Designing a nanobody against ribosomal protein bS6

The target was bS6, a protein of the small ribosomal subunit, from Alphaproteobacteria. The site comprised the end of a helix, a short loop and the strand that follows.

Target sequence: MSKYESVYIARQDFSTAQVEALNEKLNETLVGLGATVAKTEYWGLRSLTYRVKKNRKGHYTLFQIDADKDAIAEYERQMRFNEDVLRQMTVKVDAFEEEQSAILRNRDERGSRGPRRSGPRQ

Starting nanobody sequence: QLQLVESGGGLVQAGGSLRLSCTASGSAYAMGWFRQGPGKEREFVASIFVSSGTTYYADSVKGRFTISRDNAKNTLYLQMNSLKSEDTAVYYCAAYEKLGTTDSIRHWGKGTRVTVSS

Predicted structure:
Amino acid sequence: MSKYESVYIARQDFSTAQVEALNEKLNETLVGLGATVAKTEYWGLRSLTYRVKKNRKGHYTLFQIDADKDAIAEYERQMRFNEDVLRQMTVKVDAFEEEQSAILRNRDERGSRGPRRSGPRQ
Amino acid sequence: QLQLVESGGGLVQAGGSLRLSCTASGSAYAMGWFRQGPGKEREFVASIFVSSGTTYYADSVKGRFTISRDNAKNTLYLQMNSLKSEDTAVYYCAAYEKLGTTDSIRHWGKGTRVTVSS
Repeated sequence: MSKYESVYIARQDFSTAQVEALNEKLNETLVGLGATVAKTEYWGLRSLTYRVKKNRKGHYTLFQIDADKDAIAEYERQMRFNEDVLRQMTVKVDAFEEEQSAILRNRDERGSRGPRRSGPRQ
Repeated sequence: QLQLVESGGGLVQAGGSLRLSCTASGSAYAMGWFRQGPGKEREFVASIFVSSGTTYYADSVKGRFTISRDNAKNTLYLQMNSLKSEDTAVYYCAAYEKLGTTDSIRHWGKGTRVTVSS
């Protein structure tokens, strides 16, 4: 058993409730493969670096997963064929981060950057 | 607190069969079997979802092992056929408790030893 962090991006046109339902199904998939989802962290609807399957945004979710490598391999295979998943990335980690992810702690950066950018040049 | 009690382990000759049982003290949304062989890490064997009855198997046991559940007795079973020496391990019952909608905790039994002699 090893620790993994997996980020996936759901279709832009999902509601928050639809993302929650998808996360429940993905949790069930992982549990069925002998894994455990220790933490699920929704990162919100965010812009993509470039368009994916005609989406300009997507719903980002982090899973912290305790699994063997065979379970992760099968999970990633199923994600590749899931029409509701635009992209996913799963990495092995030494330990789970207990604190809220930096991406959520930095949600107000646009506000603080706004005052600096509207200074001399505006 | 969810408690799990395994039984049915023992010594069996290769090619033989054995049936493991696990009785749970409370509700779980999924249950499963894991095993730990000598000098090896604990590995997934099979799982079953309580409501849907959906099952999953590790490739190494597909076609030989069958997971099932008696809902009235709150008891999980593993029927093991065509046993091989590689199946020698301590077998652990596991039960999954949901935390909200998307997180889970796994509870372990104490294990039951299976020895397959050649």

Every structure and outcome here came from computational prediction, not from laboratory measurement. Residues are numbered sequentially along each chain, not by an antibody scheme, and belong to the binder unless marked as the target's.

The first design carried Y29R+Y56F. Y29 had hydrogen-bonded to target N27 and rested on target V31, while Y56 lay against target G32. Predicted affinity declined sharply from that of the starting nanobody. R29 kept the hydrogen bond but lost the valine contact, and F56 moved to target L33. Lost packing may have mattered, though neither mutation was tested alone.

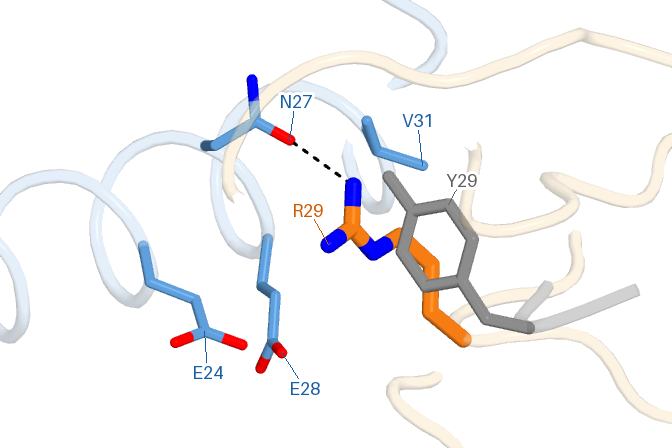
Y29R near target N27 and V31, with the old side chain gray, the new one orange and target residues blue. Throughout, dashed lines are the polar contacts of just the one model drawn; only those that persist from model to model count as bonds in the text.

D103E lengthened a side chain that had touched target K39 and hydrogen-bonded to target T40. Introducing it was predicted to raise binding, and this became the best design so far. E103 kept only the backbone bond to that threonine but lay against both target A38 and K39. The extra methylene probably improved packing along the strand while keeping a negative charge near the lysine.

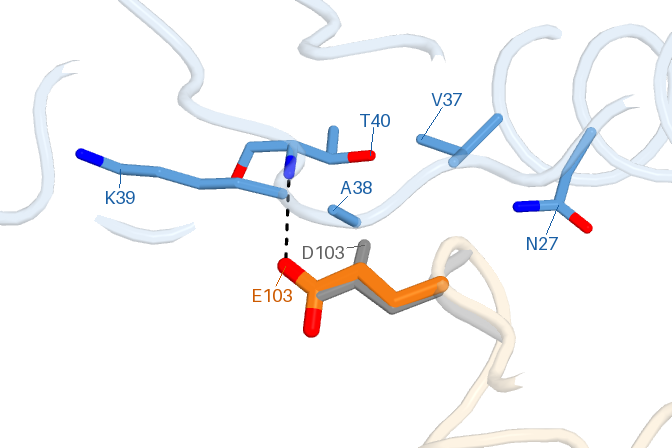
D103E beside target A38, K39 and T40.

Next came F49Q+R106W. F49 had covered target E28, V31 and G32. R106 had bonded to the backbone of target G34, touched target T36 and formed a salt bridge with target D66. The variant looked like a far worse binder in the model than the best design so far. It could not be placed reliably, so its contacts offered no explanation.

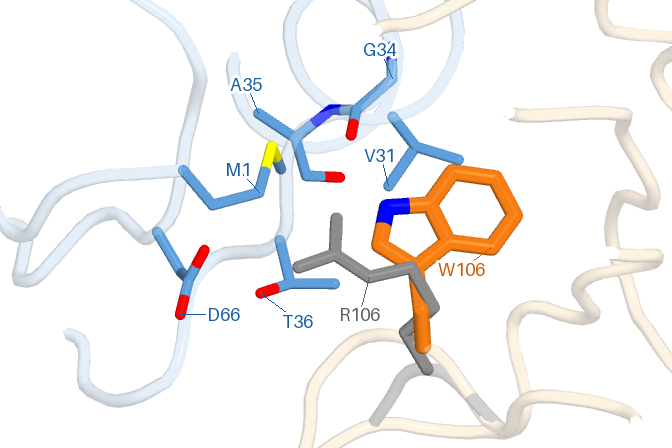
R106W overlaid on the earlier pose, near target G34, T36 and D66.

T101S removed a methyl group from a residue touching target E24. It gave a predicted affinity that was essentially conserved, and it was not carried forward. Serine made the same contact, suggesting that the methyl contributed little.

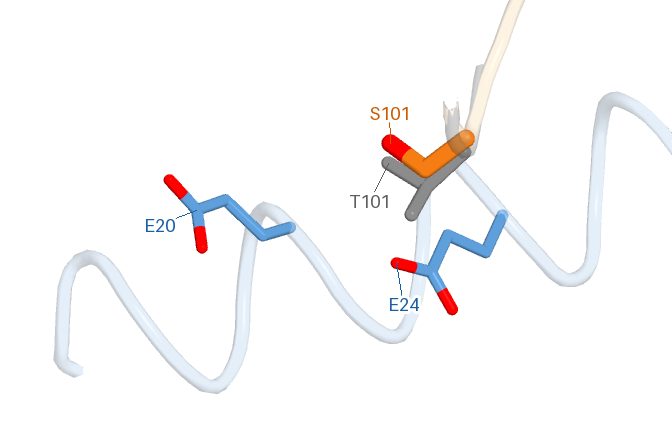
T101S near target E20 and E24.

Y56G+R106Q replaced the tyrosine against target G32 and the arginine spanning target G34, T36 and D66. Modelled engagement waned greatly, and no dependable pose emerged. Losing either the ring or the salt bridge could have been responsible.

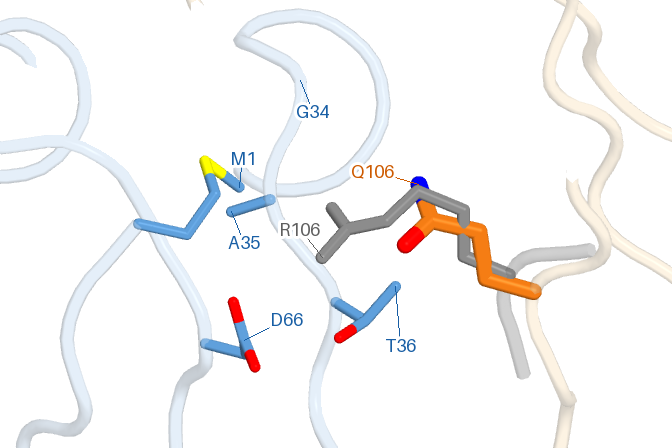
R106Q overlaid on the earlier pose, near target G34, T36 and D66.

K98N+E103H modified a lysine paired with target E24 and the glutamate lying along target A38 to T40. Predicted affinity fell steeply. N98 found no lasting partner, and H103 only grazed target N27, V37 and A38. Removing two charges that complemented the target was a plausible cause.

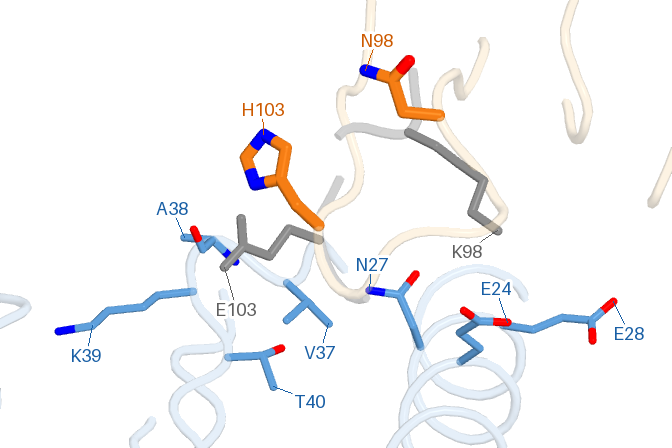
K98N+E103H with target E24, N27 and V37 to T40.

F49Y+T101Y put tyrosines at positions that had touched the target helix, the first at E28, V31 and G32 and the second at E24. For this variant, computed affinity declined sharply. Y49 gained hydrogen bonds to the backbone of target E28 and G32, and Y101 still touched target E24, so the contacts did not explain the decline.

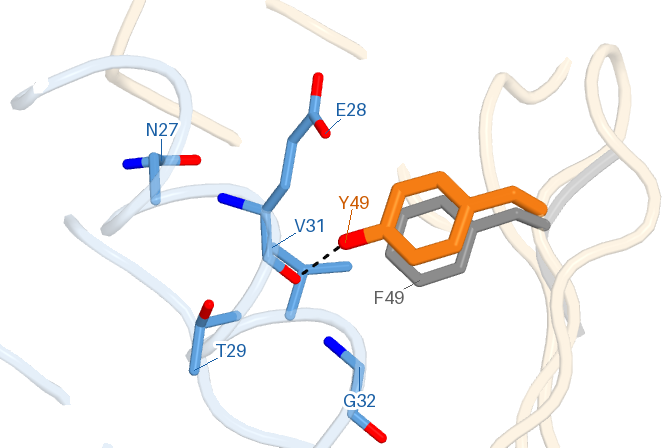
F49Y beside target E28, V31 and G32.

Y29I replaced the tyrosine that reached target N27 and V31. Introducing it was predicted to lower binding. I29 made no persistent contact, probably because isoleucine is shorter and its side chain cannot hydrogen-bond.

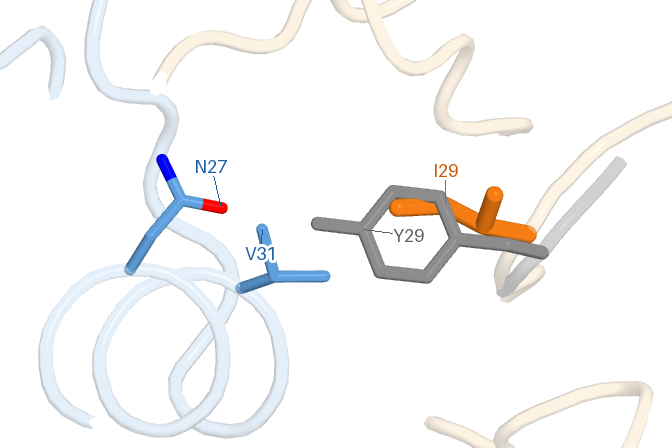
Y29I near target N27 and V31.

E103D+I105T restored the original aspartate beside target A38 to T40 and replaced an isoleucine that only brushed target T36. In the prediction, it looked like a worse binder than the best design so far. D103 still bonded to target T40 and T105 remained marginal, but Y96 and R106 lost their packing against target T36. This agreed with the earlier preference for glutamate, although I105T may have contributed.

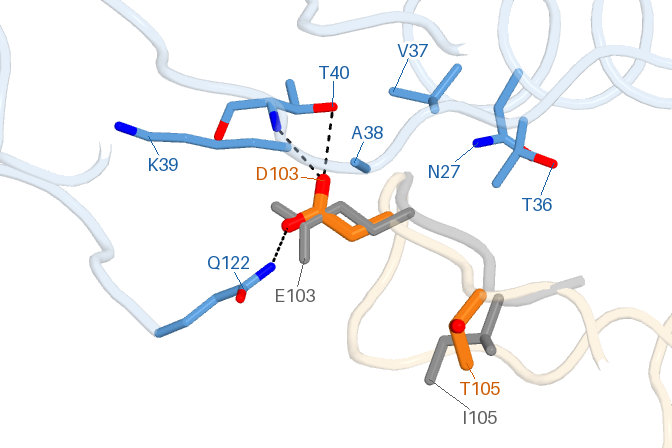
E103D+I105T along target T36 to T40.

S47Q enlarged a serine that had hydrogen-bonded to the backbone of target G32. It gave a severely compromised predicted affinity. Q47 lost that bond and leaned on target V31, and the nanobody shifted, taking F34 away from target M1 and G34. There was probably too little room for glutamine at the helix end.

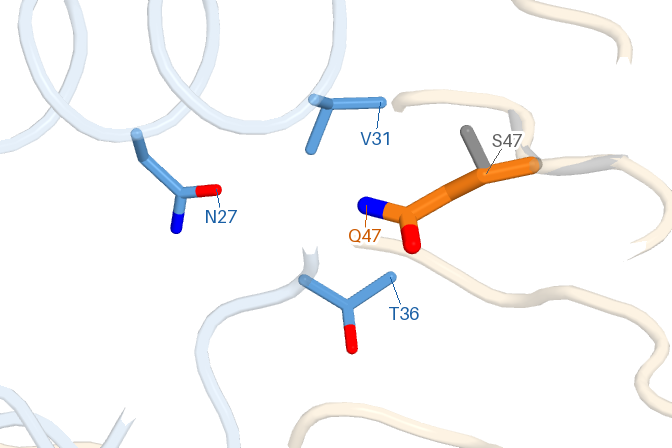
S47Q near target N27, V31 and T36, with the old binder overlaid on the new pose.

E103F put an aromatic ring where glutamate had met target A38, K39 and T40. Predicted engagement dropped greatly, and the pose became uncertain. Hydrophobic bulk apparently could not substitute for an acid beside a lysine and an exposed backbone.

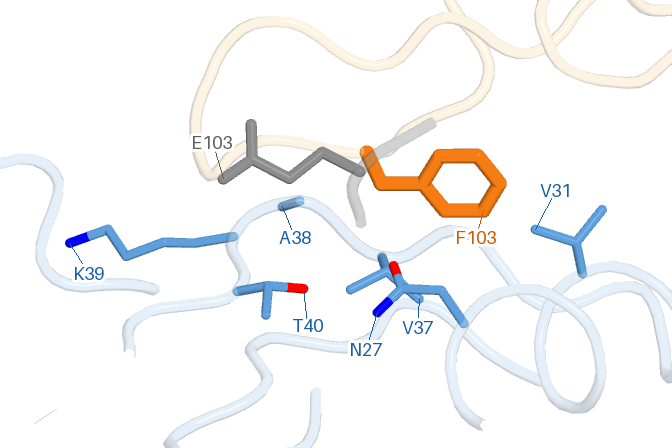
E103F near target A38, K39 and T40.

Y56M+R106T changed the ring against target G32 and the arginine that reached target G34, T36 and D66. Expected affinity fell a long way, with no trustworthy placement. Threonine lacks arginine's reach and charge, but its effect could not be separated from that of Y56M.

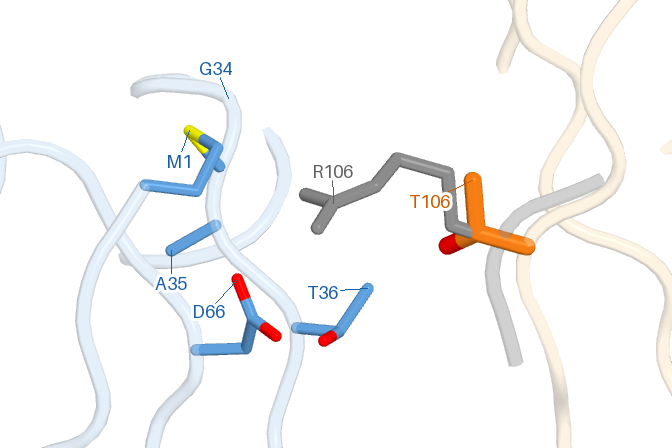
R106T overlaid on the earlier pose, near target G34, T36 and D66.

T101S+E103T altered the threonine on target E24 and the glutamate on target A38 to T40. Predicted affinity declined. The loop's contacts rearranged, with S101 bonding to target T40 and T103 to target N27 and V37. Since T101S alone had been neutral, losing the glutamate was the likelier cause.

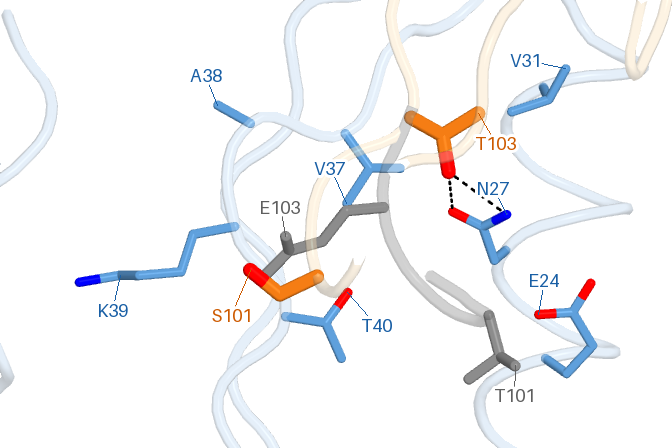
T101S+E103T with target E24, N27, V37 and T40.

Y96S+E103Y changed that same glutamate and a tyrosine that had touched target V31 and T36 and bonded to the backbone of target G34. The pair was predicted to lower binding drastically. No reliable complex emerged, perhaps because both ends of the target strand lost their partners at once.

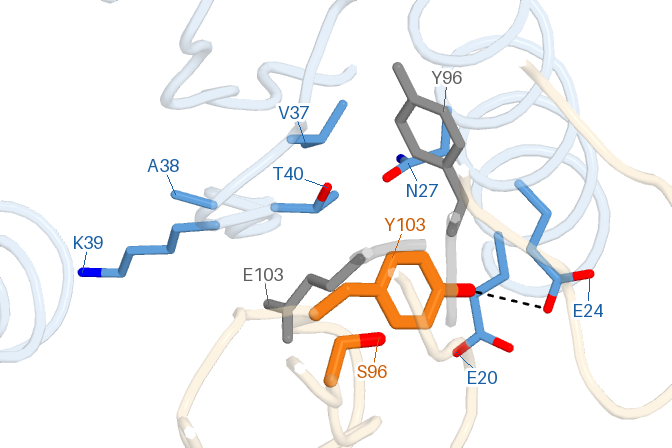
Y96S+E103Y with target N27 and V37 to T40.

T102K replaced a threonine nestled among target N23, E24 and T40, whose backbone bonded to target N27 and T40. The modelled variant looked like a worse binder than the best design so far. K102 kept the backbone bonds but no longer rested on target N23 or E24. A long, charged side chain seemed to fit poorly between helix and strand, despite the nearby acid.

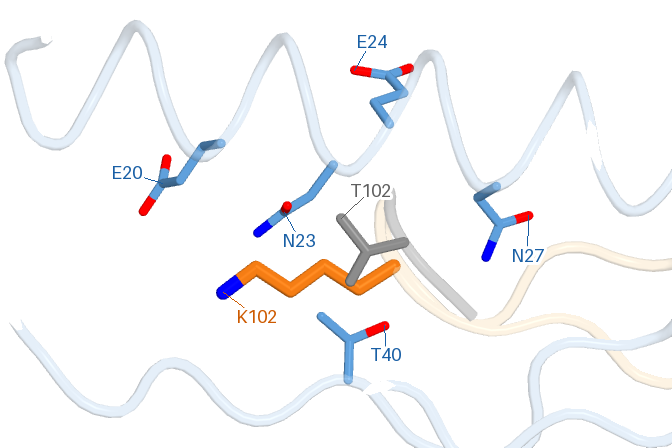
T102K among target N23, E24 and T40.

K98P+T102Q changed that threonine together with the lysine paired with target E24. It gave a badly compromised computed affinity. P98 had no stable contact, Q102 bonded to target N23, and the pose shifted. Proline may have distorted the binding loop, though glutamine could have shared the blame.

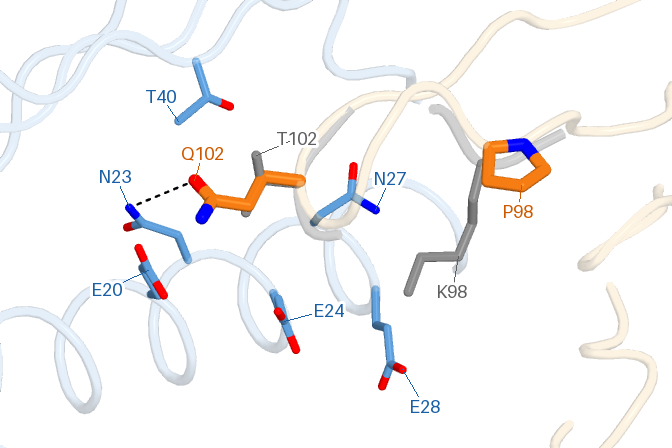
K98P+T102Q with target N23, E24 and T40.

S47R replaced the serine bonded to the backbone of target G32. Predicted engagement waned drastically, and the nanobody had no well-defined position. As with glutamine, a long side chain probably crowded this spot.

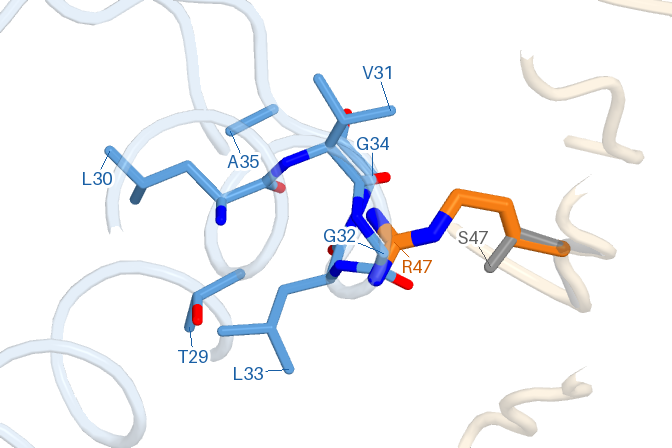
S47R overlaid on the earlier pose, near target V31 to G34.

T102L+S104T modified the threonine among target N23, E24 and T40 and a serine hydrogen-bonded to the backbone of target V37. Predicted affinity rose, and both mutations joined D103E in the best design so far. L102 and T104 preserved those contacts, and T104 also reached target V31, although K98 lost its salt bridge. Adding nonpolar surface while keeping the hydrogen bonds probably helped, but neither mutation could be credited alone.

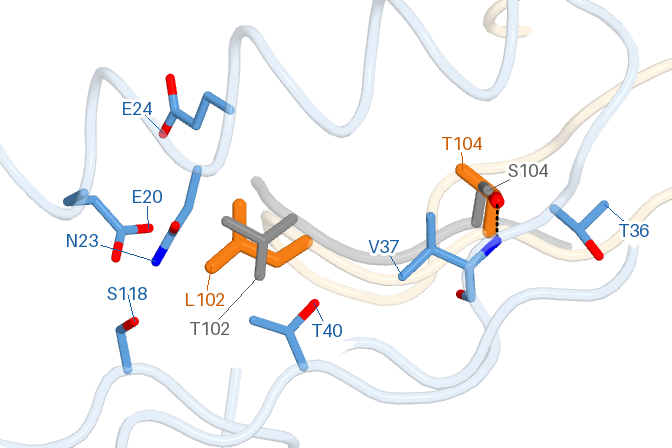
T102L+S104T with target N23, E24, V37 and T40.

On that background, F49I+L99T replaced the ring over target E28, V31 and G32 and a leucine with no consistent target contact. Predicted affinity improved, and both were kept. I49 touched only target E28, T99 still had no steady partner, and S47 now pressed against target G32, while R106 lost its salt bridge. A smaller neighbor may have let the serine settle closer, but the contacts did not clearly explain the gain.

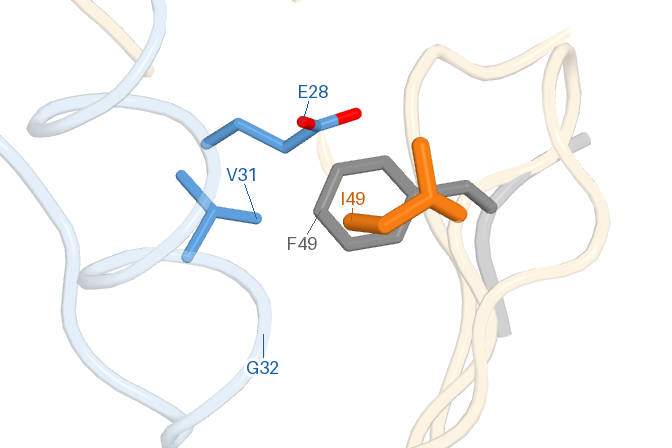
F49I beside target E28, V31 and G32.

The best design overall thus carried F49I+L99T+T102L+D103E+S104T. It was predicted to bind far better than the starting nanobody, with a confidently modelled interface.

Final sequence: QLQLVESGGGLVQAGGSLRLSCTASGSAYAMGWFRQGPGKEREFVASIIVSSGTTYYADSVKGRFTISRDNAKNTLYLQMNSLKSEDTAVYYCAAYEKTGTLETIRHWGKGTRVTVSS

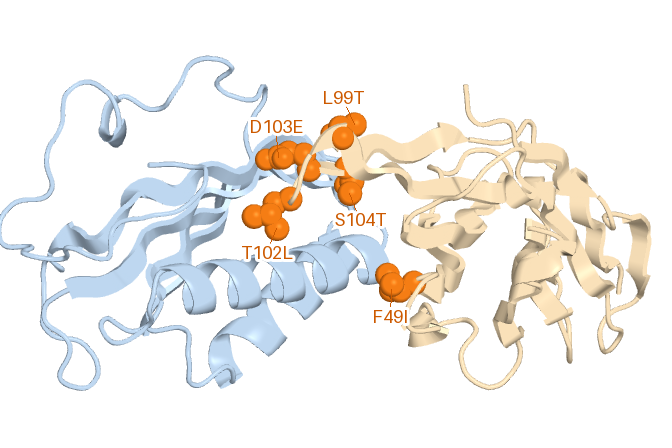
The final complex, with the target pale blue, the binder pale orange and side chains changed from the start as orange spheres.

Taken together, the predictions favored a binder loop that followed the target strand, pairing hydrogen bonds with modest nonpolar packing. The clearest preference was for glutamate at 103, beside target A38 to T40. Leucine at 102 and threonine at 104 were favored as a pair, as were isoleucine at 49 and threonine at 99. Around the helix end, the predictions favored a small hydrogen-bonding serine at 47 and a tyrosine at 29. They also supported keeping Y56, Y96 and R106, though these were changed only alongside other mutations, while F34 and F44 covered target G34 and went untested. They argued against long side chains at 47, lysine at 102 and giving up the acid at 103. The salt bridges to target E24 and D66 appeared dispensable, since the best design had neither.